# Design review: a nanobody against nucleoside diphosphate kinase

Target, nucleoside diphosphate kinase: MERTLVMIKPDGVERNLIGKIINIFEEKGLKVVAIKKLRLTKEQAKAFYIVHKDRPFYESLTDYISSGSVVAIVFEGENAIKKVREIMGATDPKDAEEGTIRKLFGLNKEKNTVHGSDSPESAKKEINFFFSESELIAAE

Starting nanobody (VHH): EVQLVESGGGLVQAGGSLGLSCSASGLIFSEYEMGWYRQAPGKQREFVARISTYGSTNYADTVKGRFTISRDNAKNTVYLQMNSLKPEDTAVYYCSSDDGYLETYWGQGTLVTVSS

Computed backbone of the complex, before any changes:
């Protein structure tokens, strides 16, 4: 069973989409292992997105992600990383597939509701960013 | 300036195969998620496949098992291998590049026609 990190971004939290988003993932067979609501500091946002440190959008992205509360969720399932990214849809909501989270709820490319890990390596780093081992309690 | 140039389109019989490529310039290719979309006459552009900077792939349900996306960062090129083609795959195919945040770039498209 594979684990991945989903983060509901400030635009999703502010609009009370937490429950709707979790339900969509659970209906597709993904299991919630851990969940945490928090407000990231700018420095924490910069650490989370460190892979983008040399990109021109880094400051704007990290300002945005620290601008309100987020919800971090560890999901588990077969091919969870790929499955989550299929359910999320394309980055720009205009281009997202019908039925995906970003098509249903995304406002624009910046405020696109959700983040999901893009690889096993990034999933491990991102999960450990938000959760300690004691917080990662498997269903069994 | 960023340019994406598709090639490999053409006429092919149903059941056949076709390989598309997209050459990118003016960007640091390894930092972009690459993708393919298609647009049939009178329809909205639809997602076909994407490949992350790590190499993780996603496909539309209508093409799973028939199409394969791949990338060669040394050549700044993304590919779409299309097998078992059907007439409904007829469309203009567009290459896309996405920085994961604000920038999306598109190619001009290459026409694929699948005859019955």
């Amino acid at each position: 069973m594979e684990r991945t990190l989903v983060m509901i971004k400030p635009d999703g939290v502010e609009r009370n989409l937490i429950g709707k988003i979790i339900n969509i993932f659970e209906e597709k067979g993904l299991k919630v292992v851990a969940i945490k609501k928090l407000r990231l500091t700018k420095e924490q946002a910069k650490a989370f997105y460190i892979v983008h440190k040399d990109r021109p959008f880094y400051e704007s992205l990290t300002d945005y992600i620290s601008s309100g509360s987020v919800v971090a969720i560890v999901f588990e399932g077969e091919n969870a990383i790929k499955k989550v990214r299929e359910i999320m849809g394309a980055t720009d909501p205009k281009d997202a597939e019908e039925g995906t989270i970003r098509k249903l709820f995304g406002l624009n490319k910046e405020k696109n509701t959700v983040h999901g890990s893009d690889s096993p390596e990034s999933a491990k780093k991102e999960i450990n960013f938000f959760f300690s081992e004691s917080e990662l309690i498997a269903a069994e | 300036e960023v340019q994406l140039v598709e090639s490999g389109g053409g006429l092919v019989q149903a059941g056949g195969s076709l390989g598309l490529s997209c050459s990118a310039s003016g960007l640091i290719f390894s930092e972009y998620e690459m993708g393919w979309y298609r647009q049939a006459p009178g329809k909205q552009r639809e997602f076909v496949a994407r490949i992350s900077t790590y190499g993780s792939t996603n496909y539309a349900d209508t093409v799973k098992g028939r199409f394969t996306i791949s990338r060669d960062n040394a050549k700044n090129t993304v590919y779409l291998q299309m097998n078992s083609l059907k007439p409904e795959d007829t469309a203009v195919y567009y290459c896309s590049s996405d920085d994961g945040y604000l920038e999306t770039y598109w190619g001009q498209g290459t026409l694929v026609t699948v005859s019955s």

The site is a highly charged patch of helices and loops. The binder's CDR3 lies against target F57, L61, T91, K109 and E110, while CDR1 reaches R55 and R85. CDR2 spans K82, E86, E97 and S119, and the framework meets D95 and E97.

All structures and binding outcomes here are computed, and none is measured. Numbering is sequential along each chain rather than by an antibody scheme. Mutations are always in the binder, and each mutant is compared with the baseline, the best design so far.

## 1. Y101->L + T104->R

In CDR3, Y101 packs against target F57, S60, L61 and E110 and hydrogen-bonds to all but F57, while T104 hydrogen-bonds to target K109. With both mutations made, predicted binding would be severely compromised. No reliable pose emerges, and the starting design stays. Leucine lacks tyrosine's ring and hydroxyl, and arginine brings positive charge toward K109, so either could be responsible.

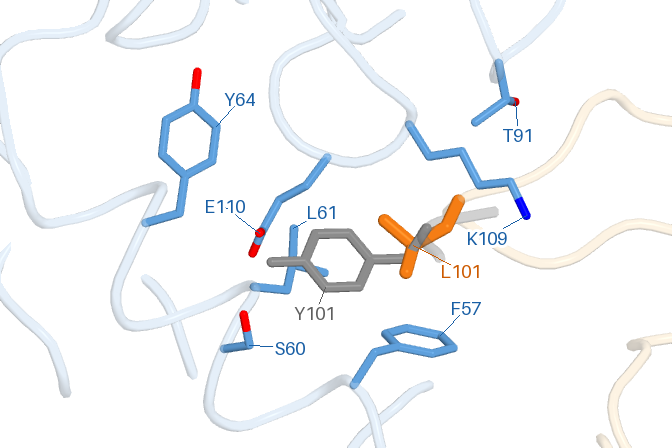
Y101->L near target F57, S60, L61 and E110, with the old side chain gray, the new one orange and target residues blue. Dashes in these pictures mark polar contacts in a single prediction; some don't hold up in repeat predictions, and the text doesn't count them.

## 2. L102->T + T104->I

Also in CDR3, L102 only grazes target F57, K109 and E110, and T104 has its hydrogen bond to K109. Carrying both mutations, the binder forms a stronger predicted interaction and becomes the baseline.

I104 packs on target T91, D92 and K109, and the T102 backbone hydrogen-bonds to K109. Binder D98 loses its packing on T91 and its salt bridge to K109, and Y101 its bond to the S60 backbone. Isoleucine may suit the carbon-rich parts of these polar residues, but neither mutation is isolated.

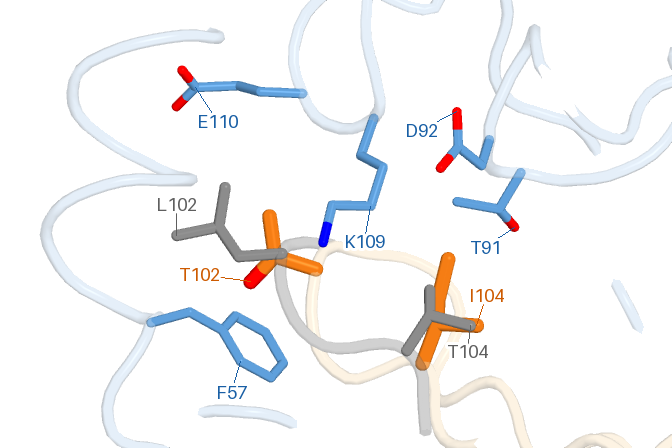
L102->T + T104->I beside target F57, T91, D92, K109 and E110.

## 3. E31->S + T102->D

E31 in CDR1 forms a salt bridge with target R55, and T102 holds target K109 through its backbone. Taken together, the mutations appear to disfavor predicted binding heavily, and are dropped. The binder has no dependable placement. Serine gives up a charge pair and aspartate may repel target E110, but the effects cannot be separated.

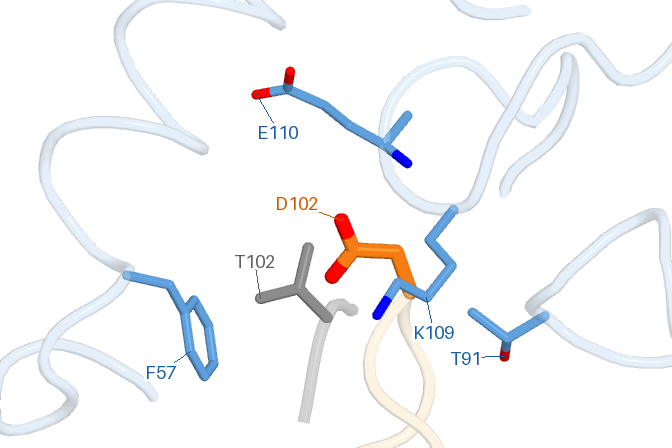
T102->D laid onto the baseline pose, near target F57, K109 and E110.

## 4. R50->M

R50 in CDR2 makes only light contact with target R85, E86, G89 and A90 in this baseline. If it became methionine, modelled binding would probably suffer greatly, so arginine stays. The mutant finds no convincing pose. R50 pairs with target E97 in the starting design, which suggests that its charge matters more than these light contacts imply.

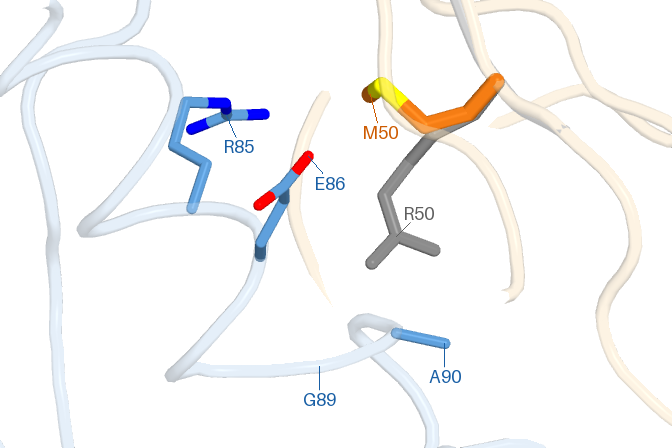
R50->M overlaid on the baseline pose, with target R85, E86, G89 and A90.

## 5. D98->E

D98 in CDR3 hydrogen-bonds to target T91. Carrying glutamate, the binder is predicted to interact far more weakly than the baseline, which stands. Its position on the target becomes uncertain. Since the charge is unchanged, the extra methylene probably overshoots T91 or disturbs the loop.

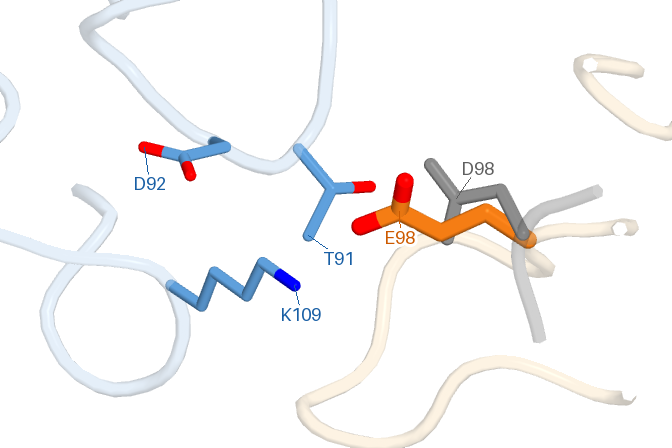
D98->E near target T91, D92 and K109.

## 6. S52->E

S52 in CDR2 just brushes target D118. Taken on its own, S52->E appears to disfavor binding strongly in the prediction, and is set aside. No trustworthy complex forms. A larger side chain may not fit here, and this one also brings negative charge toward D118.

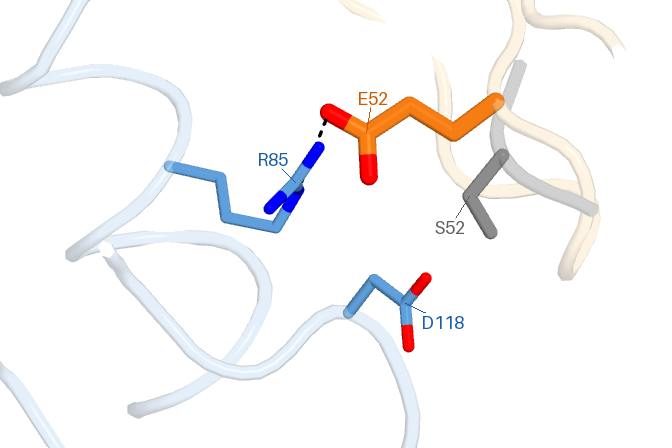
S52->E beside target R85 and D118.

## 7. Y32->D

Y32 in CDR1 hydrogen-bonds to target R55. If it became aspartate, predicted binding would be compromised, so the baseline holds.

D32 forms a salt bridge with R55, and binder D98 regains packing on target T91. However, binder D99 loses its own bridge to R55, and T102 its backbone bond to K109. The short acid may take R55 away from CDR3, trading one charge pair for another.

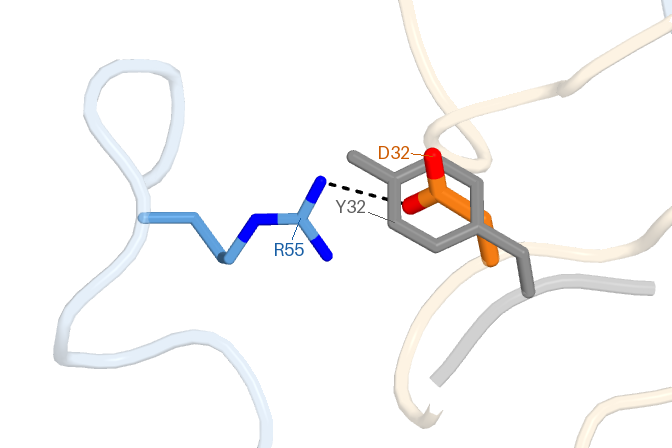
Y32->D next to target R55.

## 8. S52->T

S52 lies at the edge of contact with target D118. Carrying threonine there, the binder has a weaker computed interaction, and serine is retained. The pose changes, and T52 has no consistent target partner. The contacts offer no clear cause, but the glutamate and threonine results both fit a position with little spare room.

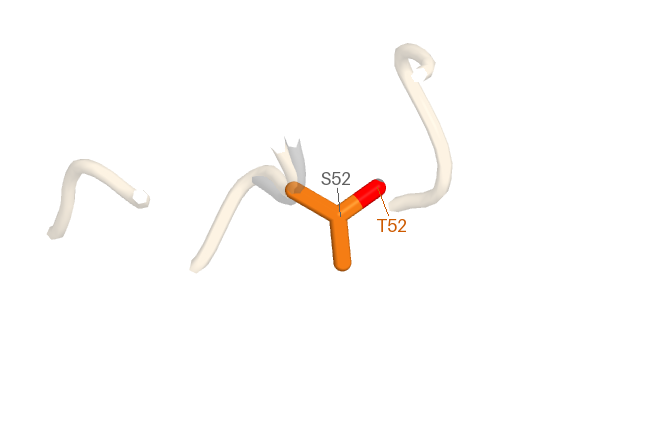
S52->T with the old binder laid onto the new pose, where no target residue is close enough to draw.

## 9. S56->E

S56 in CDR2 makes glancing contact with target K82. By itself, S56->E appears highly unfavorable for predicted binding, and is not kept. The binder has no well-defined pose. An acid near a lysine looks complementary, so the contacts do not explain this result.

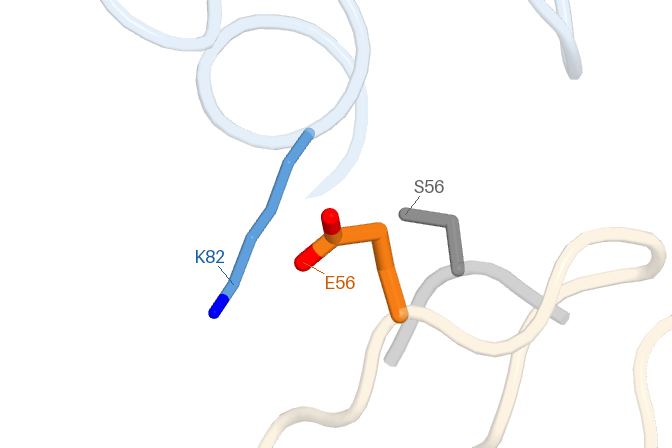
S56->E near target K82.

## 10. T57->M + I104->P

T57 in CDR2 lightly touches target K82 and E86, while I104 packs on target T91, D92 and K109. With both replaced, binding is expected to be much poorer, and the baseline is unchanged. No credible pose results. Proline could distort CDR3 and forfeit the isoleucine packing, though the longer methionine may share the blame.

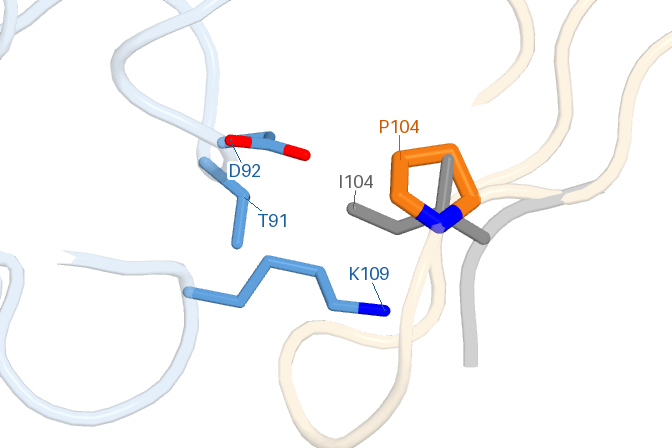
I104->P laid onto the baseline pose, by target T91, D92 and K109.

## 11. Y32->E + G100->R

Y32 hydrogen-bonds to target R55, and G100 in CDR3 scarcely reaches target T91. Carrying both mutations, the binder forms a stronger predicted interaction and becomes the baseline.

E32 makes a salt bridge with R55, and R100 makes one with target D118. Arginine adds reach where there was no side chain, and glutamate may meet R55 more comfortably than aspartate does. Neither is tested alone, so the gain belongs to the pair.

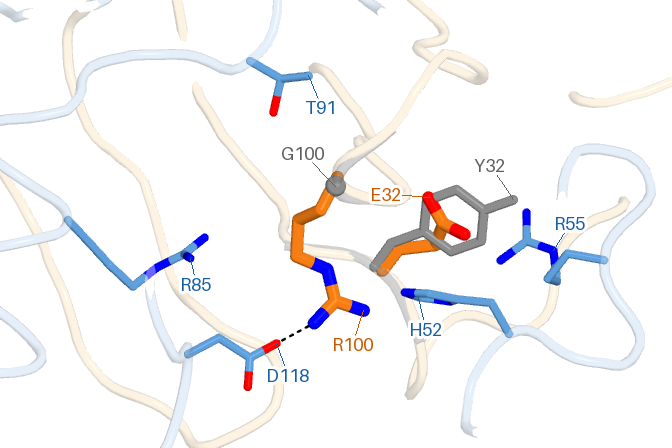
Y32->E + G100->R with target R55, R85 and D118.

## 12. T102->L

T102 contacts target K109 through a backbone hydrogen bond. Taken on its own, restoring leucine appears to favor predicted binding, and it is carried forward.

L102 keeps that bond and packs on target F57, K109 and E110. Binder Y54 gains packing on P120, and R100 on R85 and D118. N58 loses a hydrogen bond to E86, and Y101 those to S60 and the L61 backbone. Covering the F57 ring with a nonpolar side chain probably helps. This also hints that I104 drove the gain in mutant 2, although the background differs.

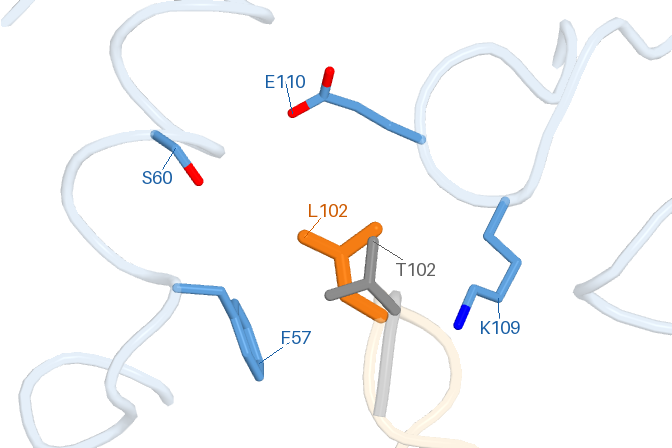
T102->L beside target F57, K109 and E110.

## 13. Y54->F

Y54 in CDR2 packs on target D118, S119 and P120. If it became phenylalanine, modelled binding would be badly compromised, so tyrosine stays.

F54 touches the same residues, but binder R100 loses its packing on R85 and D118, and I104 its packing on D92. The hydroxyl may help seat the binder at this polar edge, though the contacts do not show how.

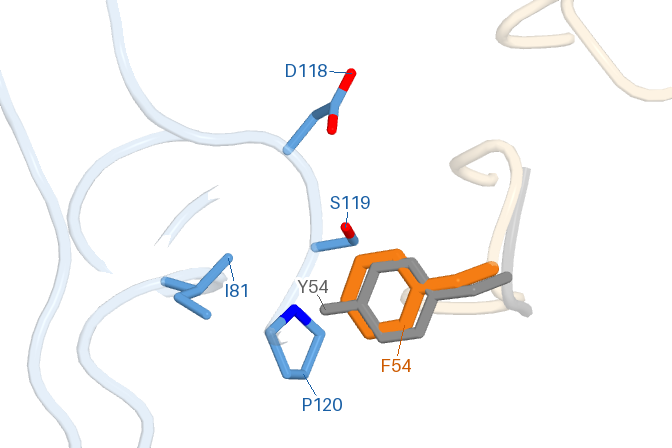
Y54->F against target D118, S119 and P120.

## 14. R50->V + Y54->L

R50 now forms a salt bridge with target E97, and Y54 rests on target D118, S119 and P120. Carrying both mutations, the binder has a far weaker predicted interaction, and the pair is discarded. It cannot be placed with confidence. Losing either the charge or the tyrosine could suffice, since single mutations at both positions also fare very poorly.

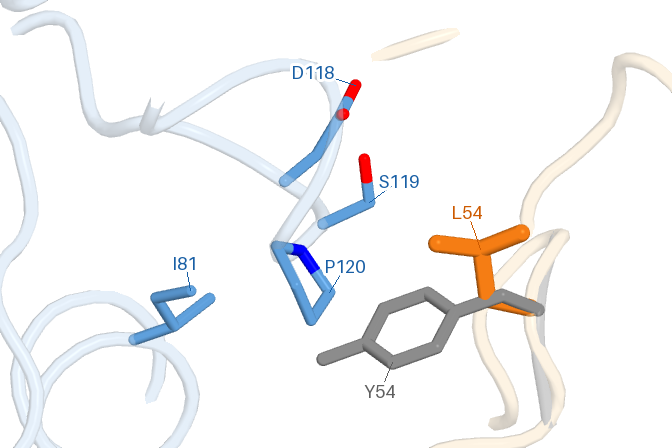
Y54->L overlaid on the baseline pose, near target D118, S119 and P120.

## 15. R100->K

R100 packs on target R85 and D118 and forms a salt bridge with D118. On its own, R100->K appears to disfavor computed binding sharply, and arginine is kept.

K100 retains the bridge but not the packing. Binder Y101 loses its contacts with target Y49 and H52 and hydrogen-bonds to S60 and E110 instead, while N58 regains its bond to E86. Charge alone seems insufficient, and arginine's flat guanidinium group may help position CDR3.

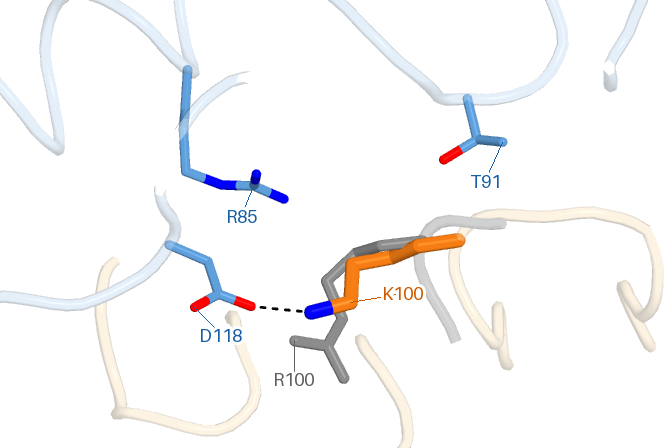
R100->K near target R85, T91 and D118.

## 16. N58->S

N58 in CDR2 packs on target E86. If it became serine, predicted binding would be improved, and this mutant becomes the baseline. S58 keeps the packing and adds a hydrogen bond to E86. The short hydroxyl probably meets the carboxylate more readily than the amide, whose bond comes and goes between designs.

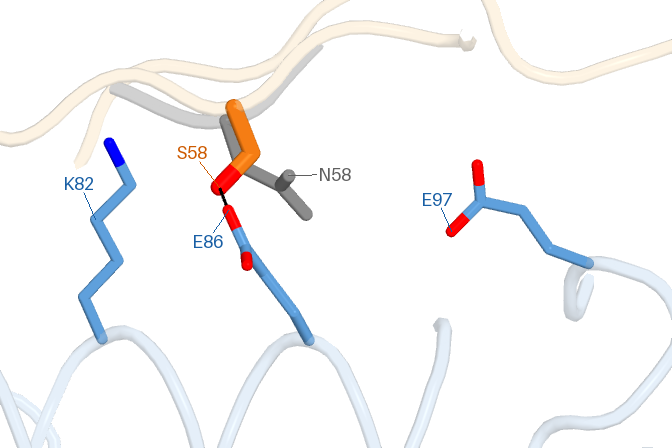
N58->S with target K82, E86 and E97.

## The resulting design

Mutant 16 is the best overall, carrying Y32->E + N58->S + G100->R + T104->I. Its predicted binding is far better than that of the starting design, and its interface is modelled with confidence.

Final sequence: EVQLVESGGGLVQAGGSLGLSCSASGLIFSEEEMGWYRQAPGKQREFVARISTYGSTSYADTVKGRFTISRDNAKNTVYLQMNSLKPEDTAVYYCSSDDRYLEIYWGQGTLVTVSS

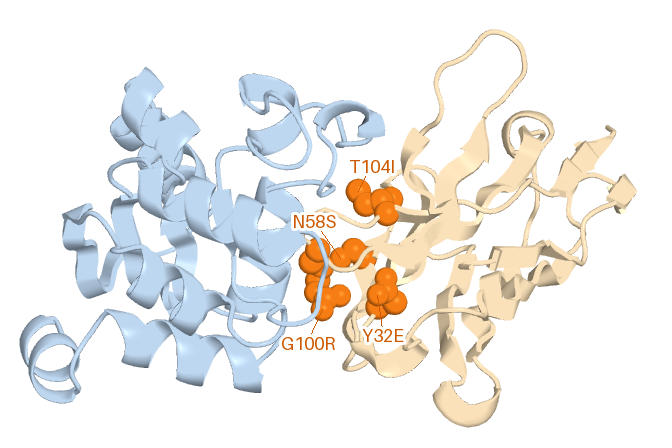
The whole final complex, with the target pale blue, the binder pale orange and side chains that differ from the start as orange spheres.

## What this target wants from a binder

The predictions favor an interface centered on CDR3. Binder Y101 packs among target Y49, H52, F57 and L61, while nonpolar L102 and I104 cover the surface from F57 to K109, T91 and D92. Position 98 prefers aspartate to glutamate beside T91. Position 100 prefers arginine to lysine for D118, despite the like charge of nearby R85.

Around this core, the modelled complex pairs binder D99 and E103 with target R55, E33 with R85, and R45 with D95. Framework F47 and W106 pack on E97 and D95. E32 is favored only as tested alongside R100, and has no steady contact in the final model. In CDR2, the predictions favor tyrosine at 54 against S119 and P120, serine at 58 for E86, and keeping R50, S52 and S56.

They disfavor nonpolar replacements for R50, larger side chains at 52, aspartate at 32 and glutamate at 56. Aspartate at 102 and proline or arginine at 104 are suspect, though seen only in pairs. A new salt bridge does not guarantee better predicted binding, and even conservative swaps at 54, 98 and 100 are predicted to be very costly.